Side-chain swaps in a minibinder against a DUF261 family protein

The starting design is a 71-residue minibinder that lays its sheet and second helix against a DUF261 family protein from Spirochaetales. All structures and binding outcomes described here come from computation rather than measurement.

Target sequence: MLSKQLIAKRIGASGCYFLSIVYHCEKRTGKQVDIIALYDKALTSGWIESDCFMVKPADMIAYLLGIDAKRVDVRHEDLNYKPKSNEMEITRYENRATGTTYAHFVCTKDGAVIYDPYGASSTVTNGKPVSKRIITIK

Starting binder sequence: MKERALELLKKYLGSDGVELEAYSEEEGYYFIAFRFKGKYYFAVIDPNGNVEVFNVHKSFVEALKSSFEVN

Co-folded model of the target and the binder:
């Protein structure tokens, strides 16, 4: 069992996509998610790796929404894609500095950042959007 | 100890303007969620006093309050 302290560090350091998914699910259900408990469940279920790298986003979303995983699709789209009414959007930003690419995920709607898991991130401020992740509930 | 952790954090930041939100410690590490200059952060301080700070959203700090000591 990982300590709650180590879990908090892992989420805070590298959990932006994980937290972006949680944000959309919380908004959809109106229920607050215990992210410490979710991390433990997600890690043991194989939905994420230890650094919150998202392996099975559809399964985690289905769990959070209490629906069949076959109803959830998560896919890569380019910046021009406009989500439908049954879709939620997460945008990947990149900032390239001195041969290093910094990547960050935020929730967006209609071209605006509606939730940044890290509050205010330099990757969003100084970087560029590069792609979208689209969550569709069938 | 919370007082020592805050002392180390304030020294690292060069300021007394730290507002503690949540605190925990484990095995000589300190874990501090705090506000500073209107923004939210999470700090980890190792047993040697080395400080690592992450920018976080208020929602992350609120989520920790179910598990950490609340100030």
């Amino acid at each position: 069992m990982l300590s709650k302290q180590l879990i908090a560090k892992r989420i805070g350091a590298s959990g932006c996509y994980f937290l972006s998914i949680v944000y959309h699910c919380e908004k959809r259900t109106g229920k607050q998610v215990d992210i410490i408990a979710l991390y433990d469940k997600a890690l043991t279920s194989g939905w994420i790796e230890s650094d919150c790298f998202m392996v099975k986003p559809a399964d985690m979303i289905a769990y959070l929404l209490g629906i069949d995983a076959k109803r959830v699709d998560v896919r890569h789209e380019d910046l021009n894609y406009k989500p439908k009414s049954n879709e939620m959007e997460i945008t990947r930003y990149e900032n390239r500095a001195t041969g290093t690419t910094y990547a960050h995920f935020v929730c967006t709607k209609d071209g605006a950042v509606i939730y940044d898991p890290y509050g205010a991130s330099s990757t969003v401020t100084n970087g560029k959007p590069v792609s979208k992740r689209i969550i569709t509930i069938k | 100890m919370k007082e020592r952790a805050l002392e180390l954090l304030k020294k690292y930041l060069g300021s007394d303007g730290v507002e503690l939100e949540a605190y925990s410690e484990e095995e000589g590490y300190y874990f501090i969620a705090f506000r500073f200059k209107g923004k939210y952060y999470f700090a980890v301080i190792d047993p040697n006093g080395n400080v690592e700070v992450f920018n976080v959203h208020k929602s992350f700090v609120e989520a920790l309050k179910s598990s950490f000591e609340v100030n």

Residues belong to the binder unless labelled as the target's. On the sheet, S24, E26 and F31 meet target Q5, while F42, V44, E52 and F54 gather around target K9. H57 rests on the target loop around P117, and the second helix brings F60 and A63 against target I35. Each design is made from, and compared with, the best so far, called the incumbent.

1. With F31H, the binder is predicted to rank below the incumbent. F31, on the second strand, lies against target Q5, and the variant cannot be placed reliably. The smaller, more polar imidazole may cover the glutamine less well than a phenyl ring.

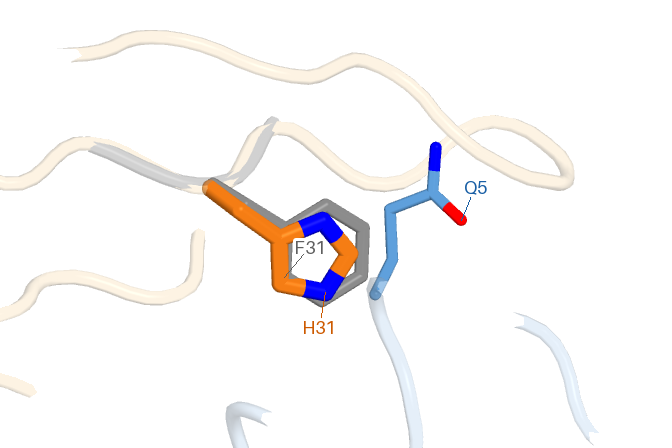
F31H near target Q5, with the variant laid onto the earlier pose (old side chain gray, new one orange, target residues blue). In every panel, a dashed line is a polar contact in that particular model; some don't hold up in repeat predictions, and the text doesn't count them.

2. The swap V44I is made on the third strand, and the predicted outcome for binding is a decline. V44 touches target K9, whereas isoleucine leaves the binding mode uncertain. Both side chains suit a strand, so the extra methylene may simply lack room.

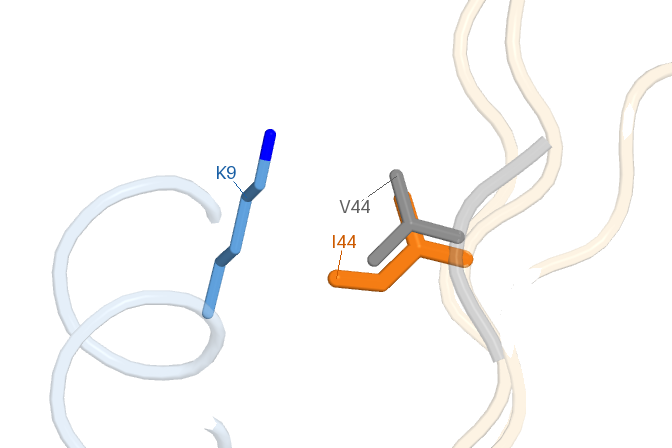
V44I beside target K9.

3. Consider S59A, which is predicted to hurt binding. S59, on the second helix, hydrogen-bonds to target Y115. Alanine lacks the necessary hydroxyl, a plausible cost, although the variant gives no dependable structure to confirm it.

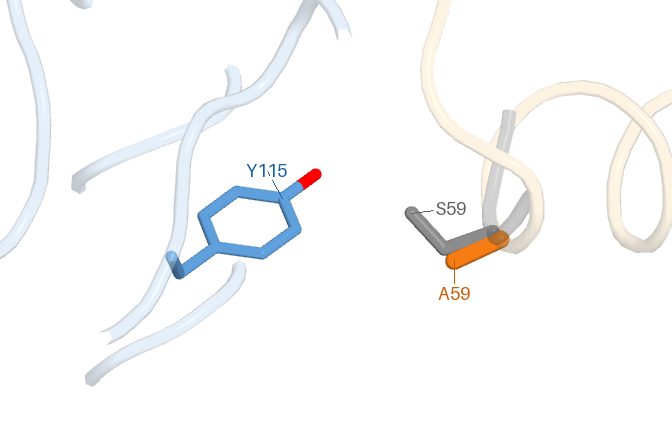
S59A near target Y115, with the variant superimposed on the earlier pose.

4. Assuming the binder acquires S59I, the complex is expected to be less stable. Isoleucine cannot hydrogen-bond to target Y115 either, and the placement is again unsettled. That small and large nonpolar replacements both lose suggests the hydroxyl is useful in the starting design.

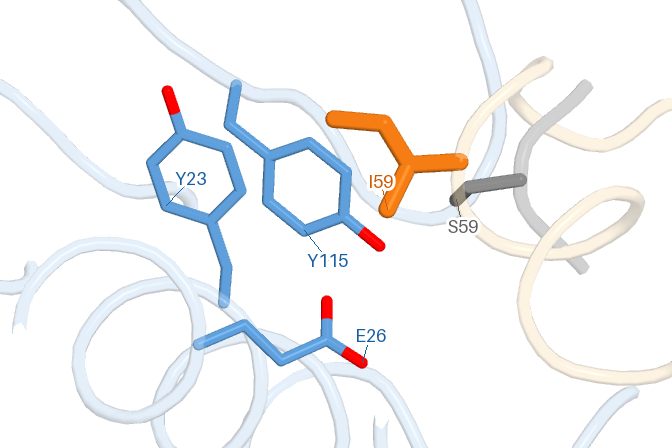
S59I with target Y23, E26 and Y115.

5. S24P can be called a predicted loss for binding. S24, on the first strand, hydrogen-bonds to target Q5, and no clear arrangement emerges for the variant. Proline removes both the hydroxyl and the backbone NH, so it may disturb the strand as well as the contact.

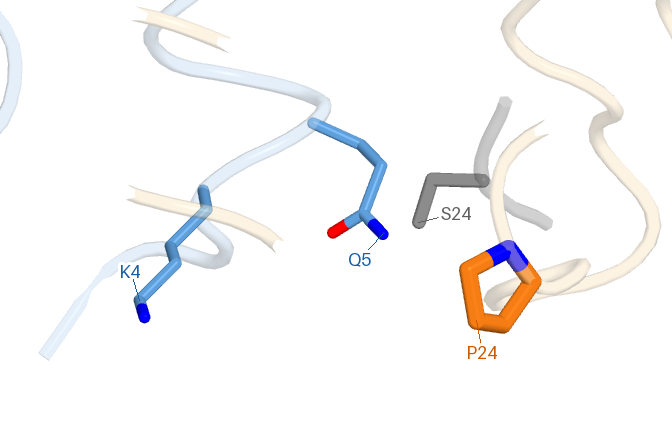
S24P with target K4 and Q5.

6. The computed verdict on F42V is worsened binding. F42 reaches from the third strand to target A8 and K9. Valine is probably too short to span that gap, though its own contacts cannot be assigned.

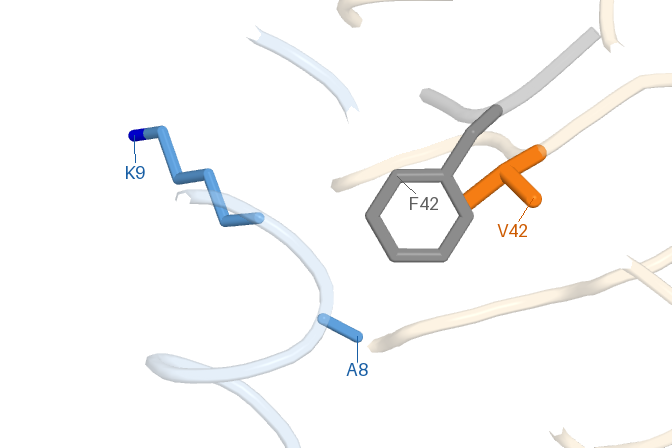
F42V beside target A8 and K9.

7. With S67H, the binder is predicted to rank far above the incumbent. S67, late in the second helix, leans on target K4 and makes a backbone hydrogen bond to it. Histidine keeps that bond, adds another to target D34, and packs against target D34 and I36. A ring that is both flat and polar seems well suited to this mixed acidic and aliphatic patch. The bond from S59 to target Y115 disappears, so it appears dispensable in this setting. S67H is carried forward.

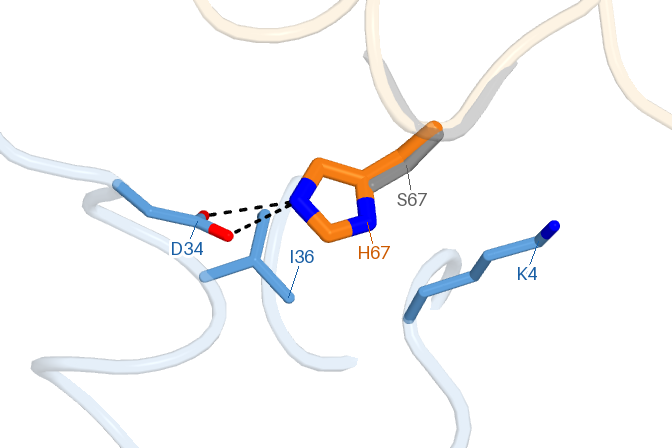
S67H with target K4, D34 and I36.

8. The swap F60W is made on the second helix, and predicted binding declines sharply. In the starting structure, F60 sits among target A8, I11, G12 and I35. The variant has no trustworthy placement, perhaps because indole is too large for this hydrophobic hollow.

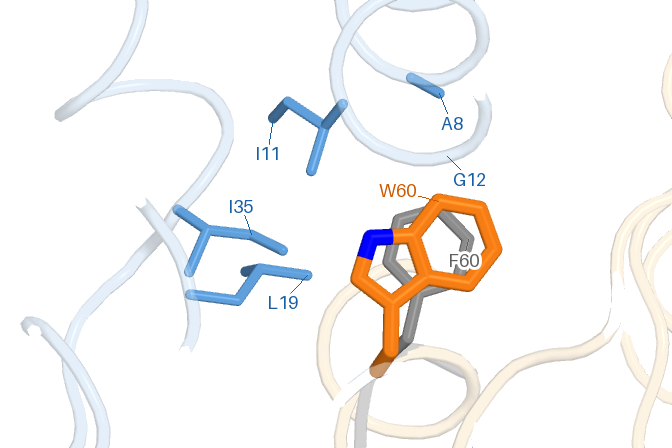
F60W among target A8, I11, G12, L19 and I35.

9. Consider F68I, which is predicted to hurt binding greatly. F68, just past the second helix, covers target K4 and Q5, while the isoleucine design remains unresolved. A short, branched side chain may be a poor substitute for a flat ring against these long polar residues.

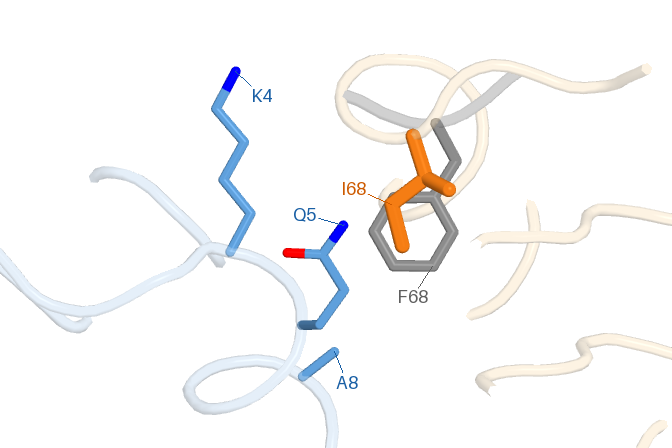
F68I with target K4, Q5 and A8.

10. Assuming the binder acquires S24N, the complex is expected to be far less stable. Like serine, asparagine touches target Q5 and hydrogen-bonds to it, so the contacts do not explain the loss.

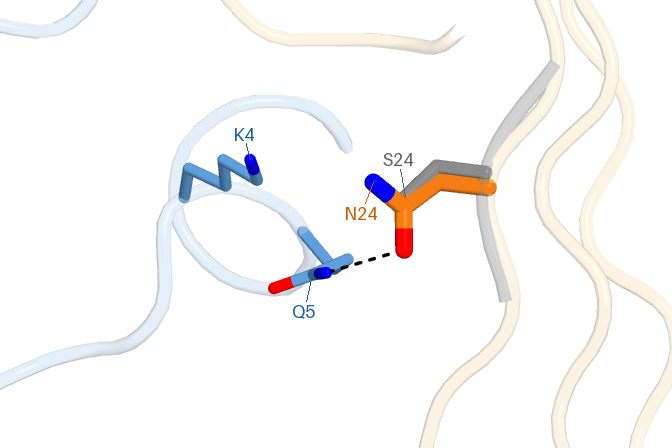
S24N beside target K4 and Q5.

11. F68L counts as a heavy predicted loss for binding. The ring's contacts with target K4 and Q5 give way to an uncertain pose. Since leucine and isoleucine both fare badly, the position seems to need phenylalanine's size or flatness beyond mere hydrophobicity.

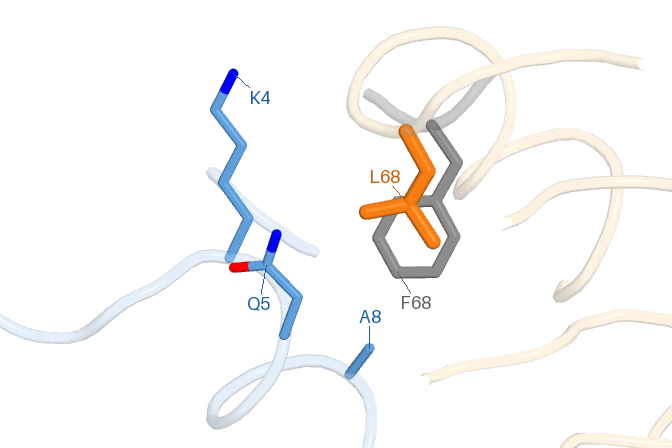
F68L with target K4, Q5 and A8.

12. The computed verdict on A63N is improved binding. A63 only touches target I35. Asparagine retains that contact and hydrogen-bonds to the backbone of target V33 and I35, while neighbouring L64 gains contact with target A8. The amide probably helps by satisfying exposed main-chain groups, which a methyl cannot do. A63N joins S67H in the incumbent.

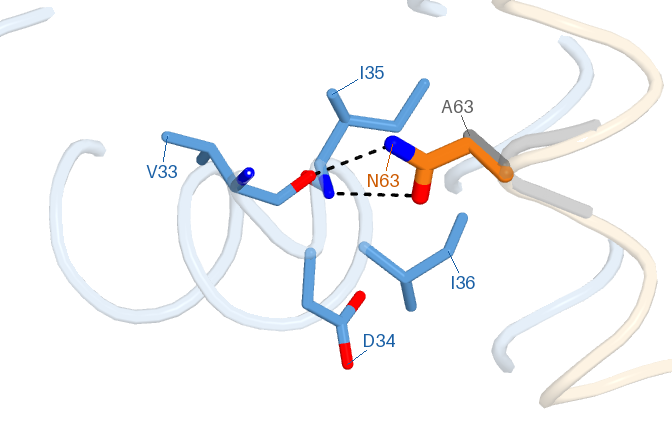
A63N with target V33, D34, I35 and I36.

13. With F42V/N55W/N63R, the binder is predicted to rank far below the incumbent. The swaps remove the ring against target A8 and K9, enlarge a fourth-strand residue that only grazes target Y118 and A120, and replace the amide bonded to the target backbone. No reliable complex results. F42V was already unfavourable alone, but the loss cannot be apportioned among the three.

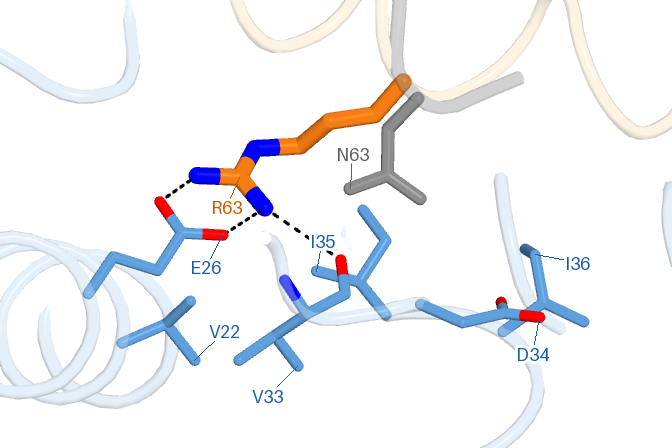
N63R with target V22, E26, V33, D34, I35 and I36.

14. The swap L64H is made on the second helix, and the predicted outcome is a steep decline in binding. L64 nestles against target A8 and I36, both nonpolar. The variant's orientation is undetermined, but a polar ring here would probably lack hydrogen-bond partners.

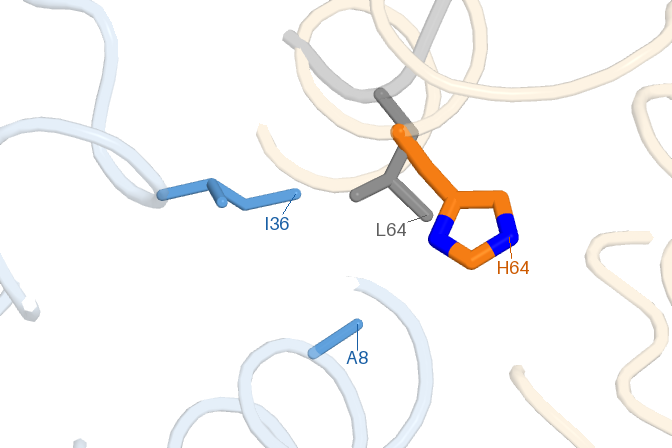
L64H beside target A8 and I36.

15. Consider E26L/K39R/Y41F, which is predicted to help binding. On the first strand, L26 gives up the glutamate's hydrogen bond to target S3 but stays against target Q5. On the third, R39 brushes target A120 where lysine had no lasting contact, and position 41 makes no steady contact before or after. Elsewhere, N55 now settles against target Y118. That packing may outweigh the lost bond, but no single swap can be credited. All three are carried forward.

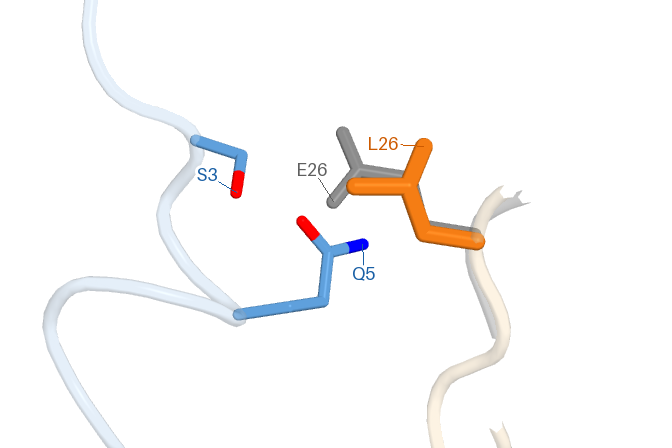
E26L with target S3 and Q5.

16. Assuming the binder acquires F54L, the complex is expected to be about as stable as before. F54, on the fourth strand, covers target K9, G12 and A13. Leucine keeps the latter two, and F60 regains a contact with target A8, which may compensate. The incumbent retains F54.

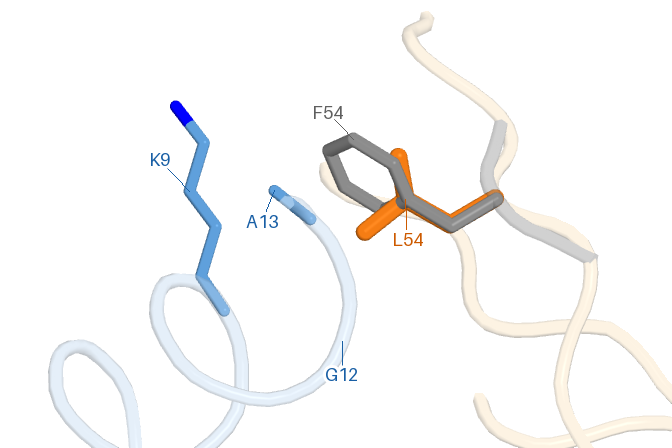
F54L with target K9, G12 and A13.

17. F31M/F54Y/F60E amounts to a large predicted loss for binding, and the binder sits differently. Position 31 moves from target Q5 to target G12. Y54 leaves target G12 and A13, lying against target L6 and K9 and hydrogen-bonding to the former's backbone. E60 forms a salt bridge with target K9 in place of the ring's packing against target I11, G12 and I35. A charge at this hydrophobic position may drive the rearrangement, although the swaps are not separated.

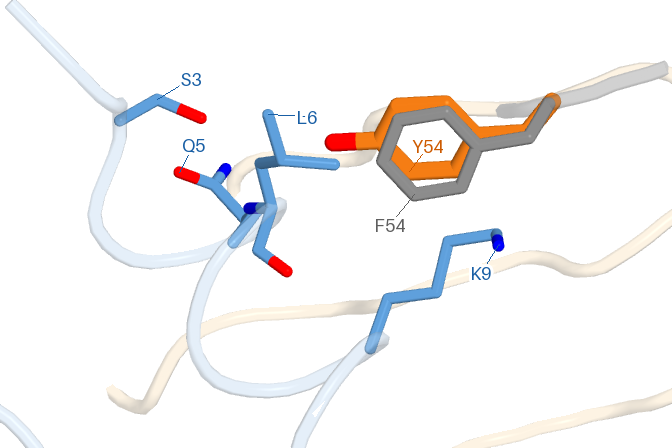
F54Y with target S3, Q5, L6 and K9, the old binder laid onto the new pose.

The best design overall is design 15, which carries E26L/K39R/Y41F/A63N/S67H. It is predicted to bind far better than the starting design, and its interface is modelled with confidence.

Final binder sequence: MKERALELLKKYLGSDGVELEAYSELEGYYFIAFRFKGRYFFAVIDPNGNVEVFNVHKSFVENLKSHFEVN

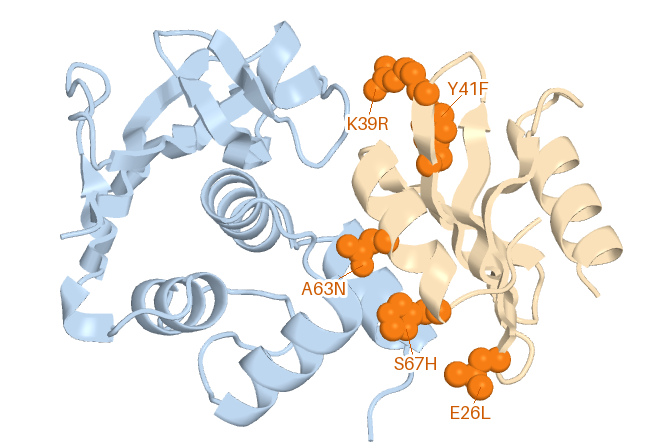
The whole final complex, with the target pale blue, the binder pale orange and side chains that differ from the start as orange spheres.

Against this target, the predictions favor a binder that covers the target helix from K4 to A13 with closely fitted nonpolar side chains. F31 and F68 meet target Q5, F42 and V44 meet target K9, F60 lies against target I11, G12 and I35, and L64 spans target A8 and I36. Position 54 accepts either phenylalanine or leucine.

Around this core, they favor polar groups with specific partners. The individually demonstrated gains are histidine at 67, against target D34 and I36, and asparagine at 63, bonded to the backbone of target V33 and I35. Serine is preferred at 24, beside target Q5. The E52 salt bridge to target K9 and the H57 backbone bond to target P117 persist but are untested, and L26, R39 and F41 are supported only as a set.

The predictions disfavor extra bulk at 44 or 60, aliphatic replacements for the rings at 42 and 68, histidine at 31 or 64, and proline or asparagine at 24. Nonpolar residues at 59 are disfavored at least in the starting design, and a charge at 60 is probably best avoided as well.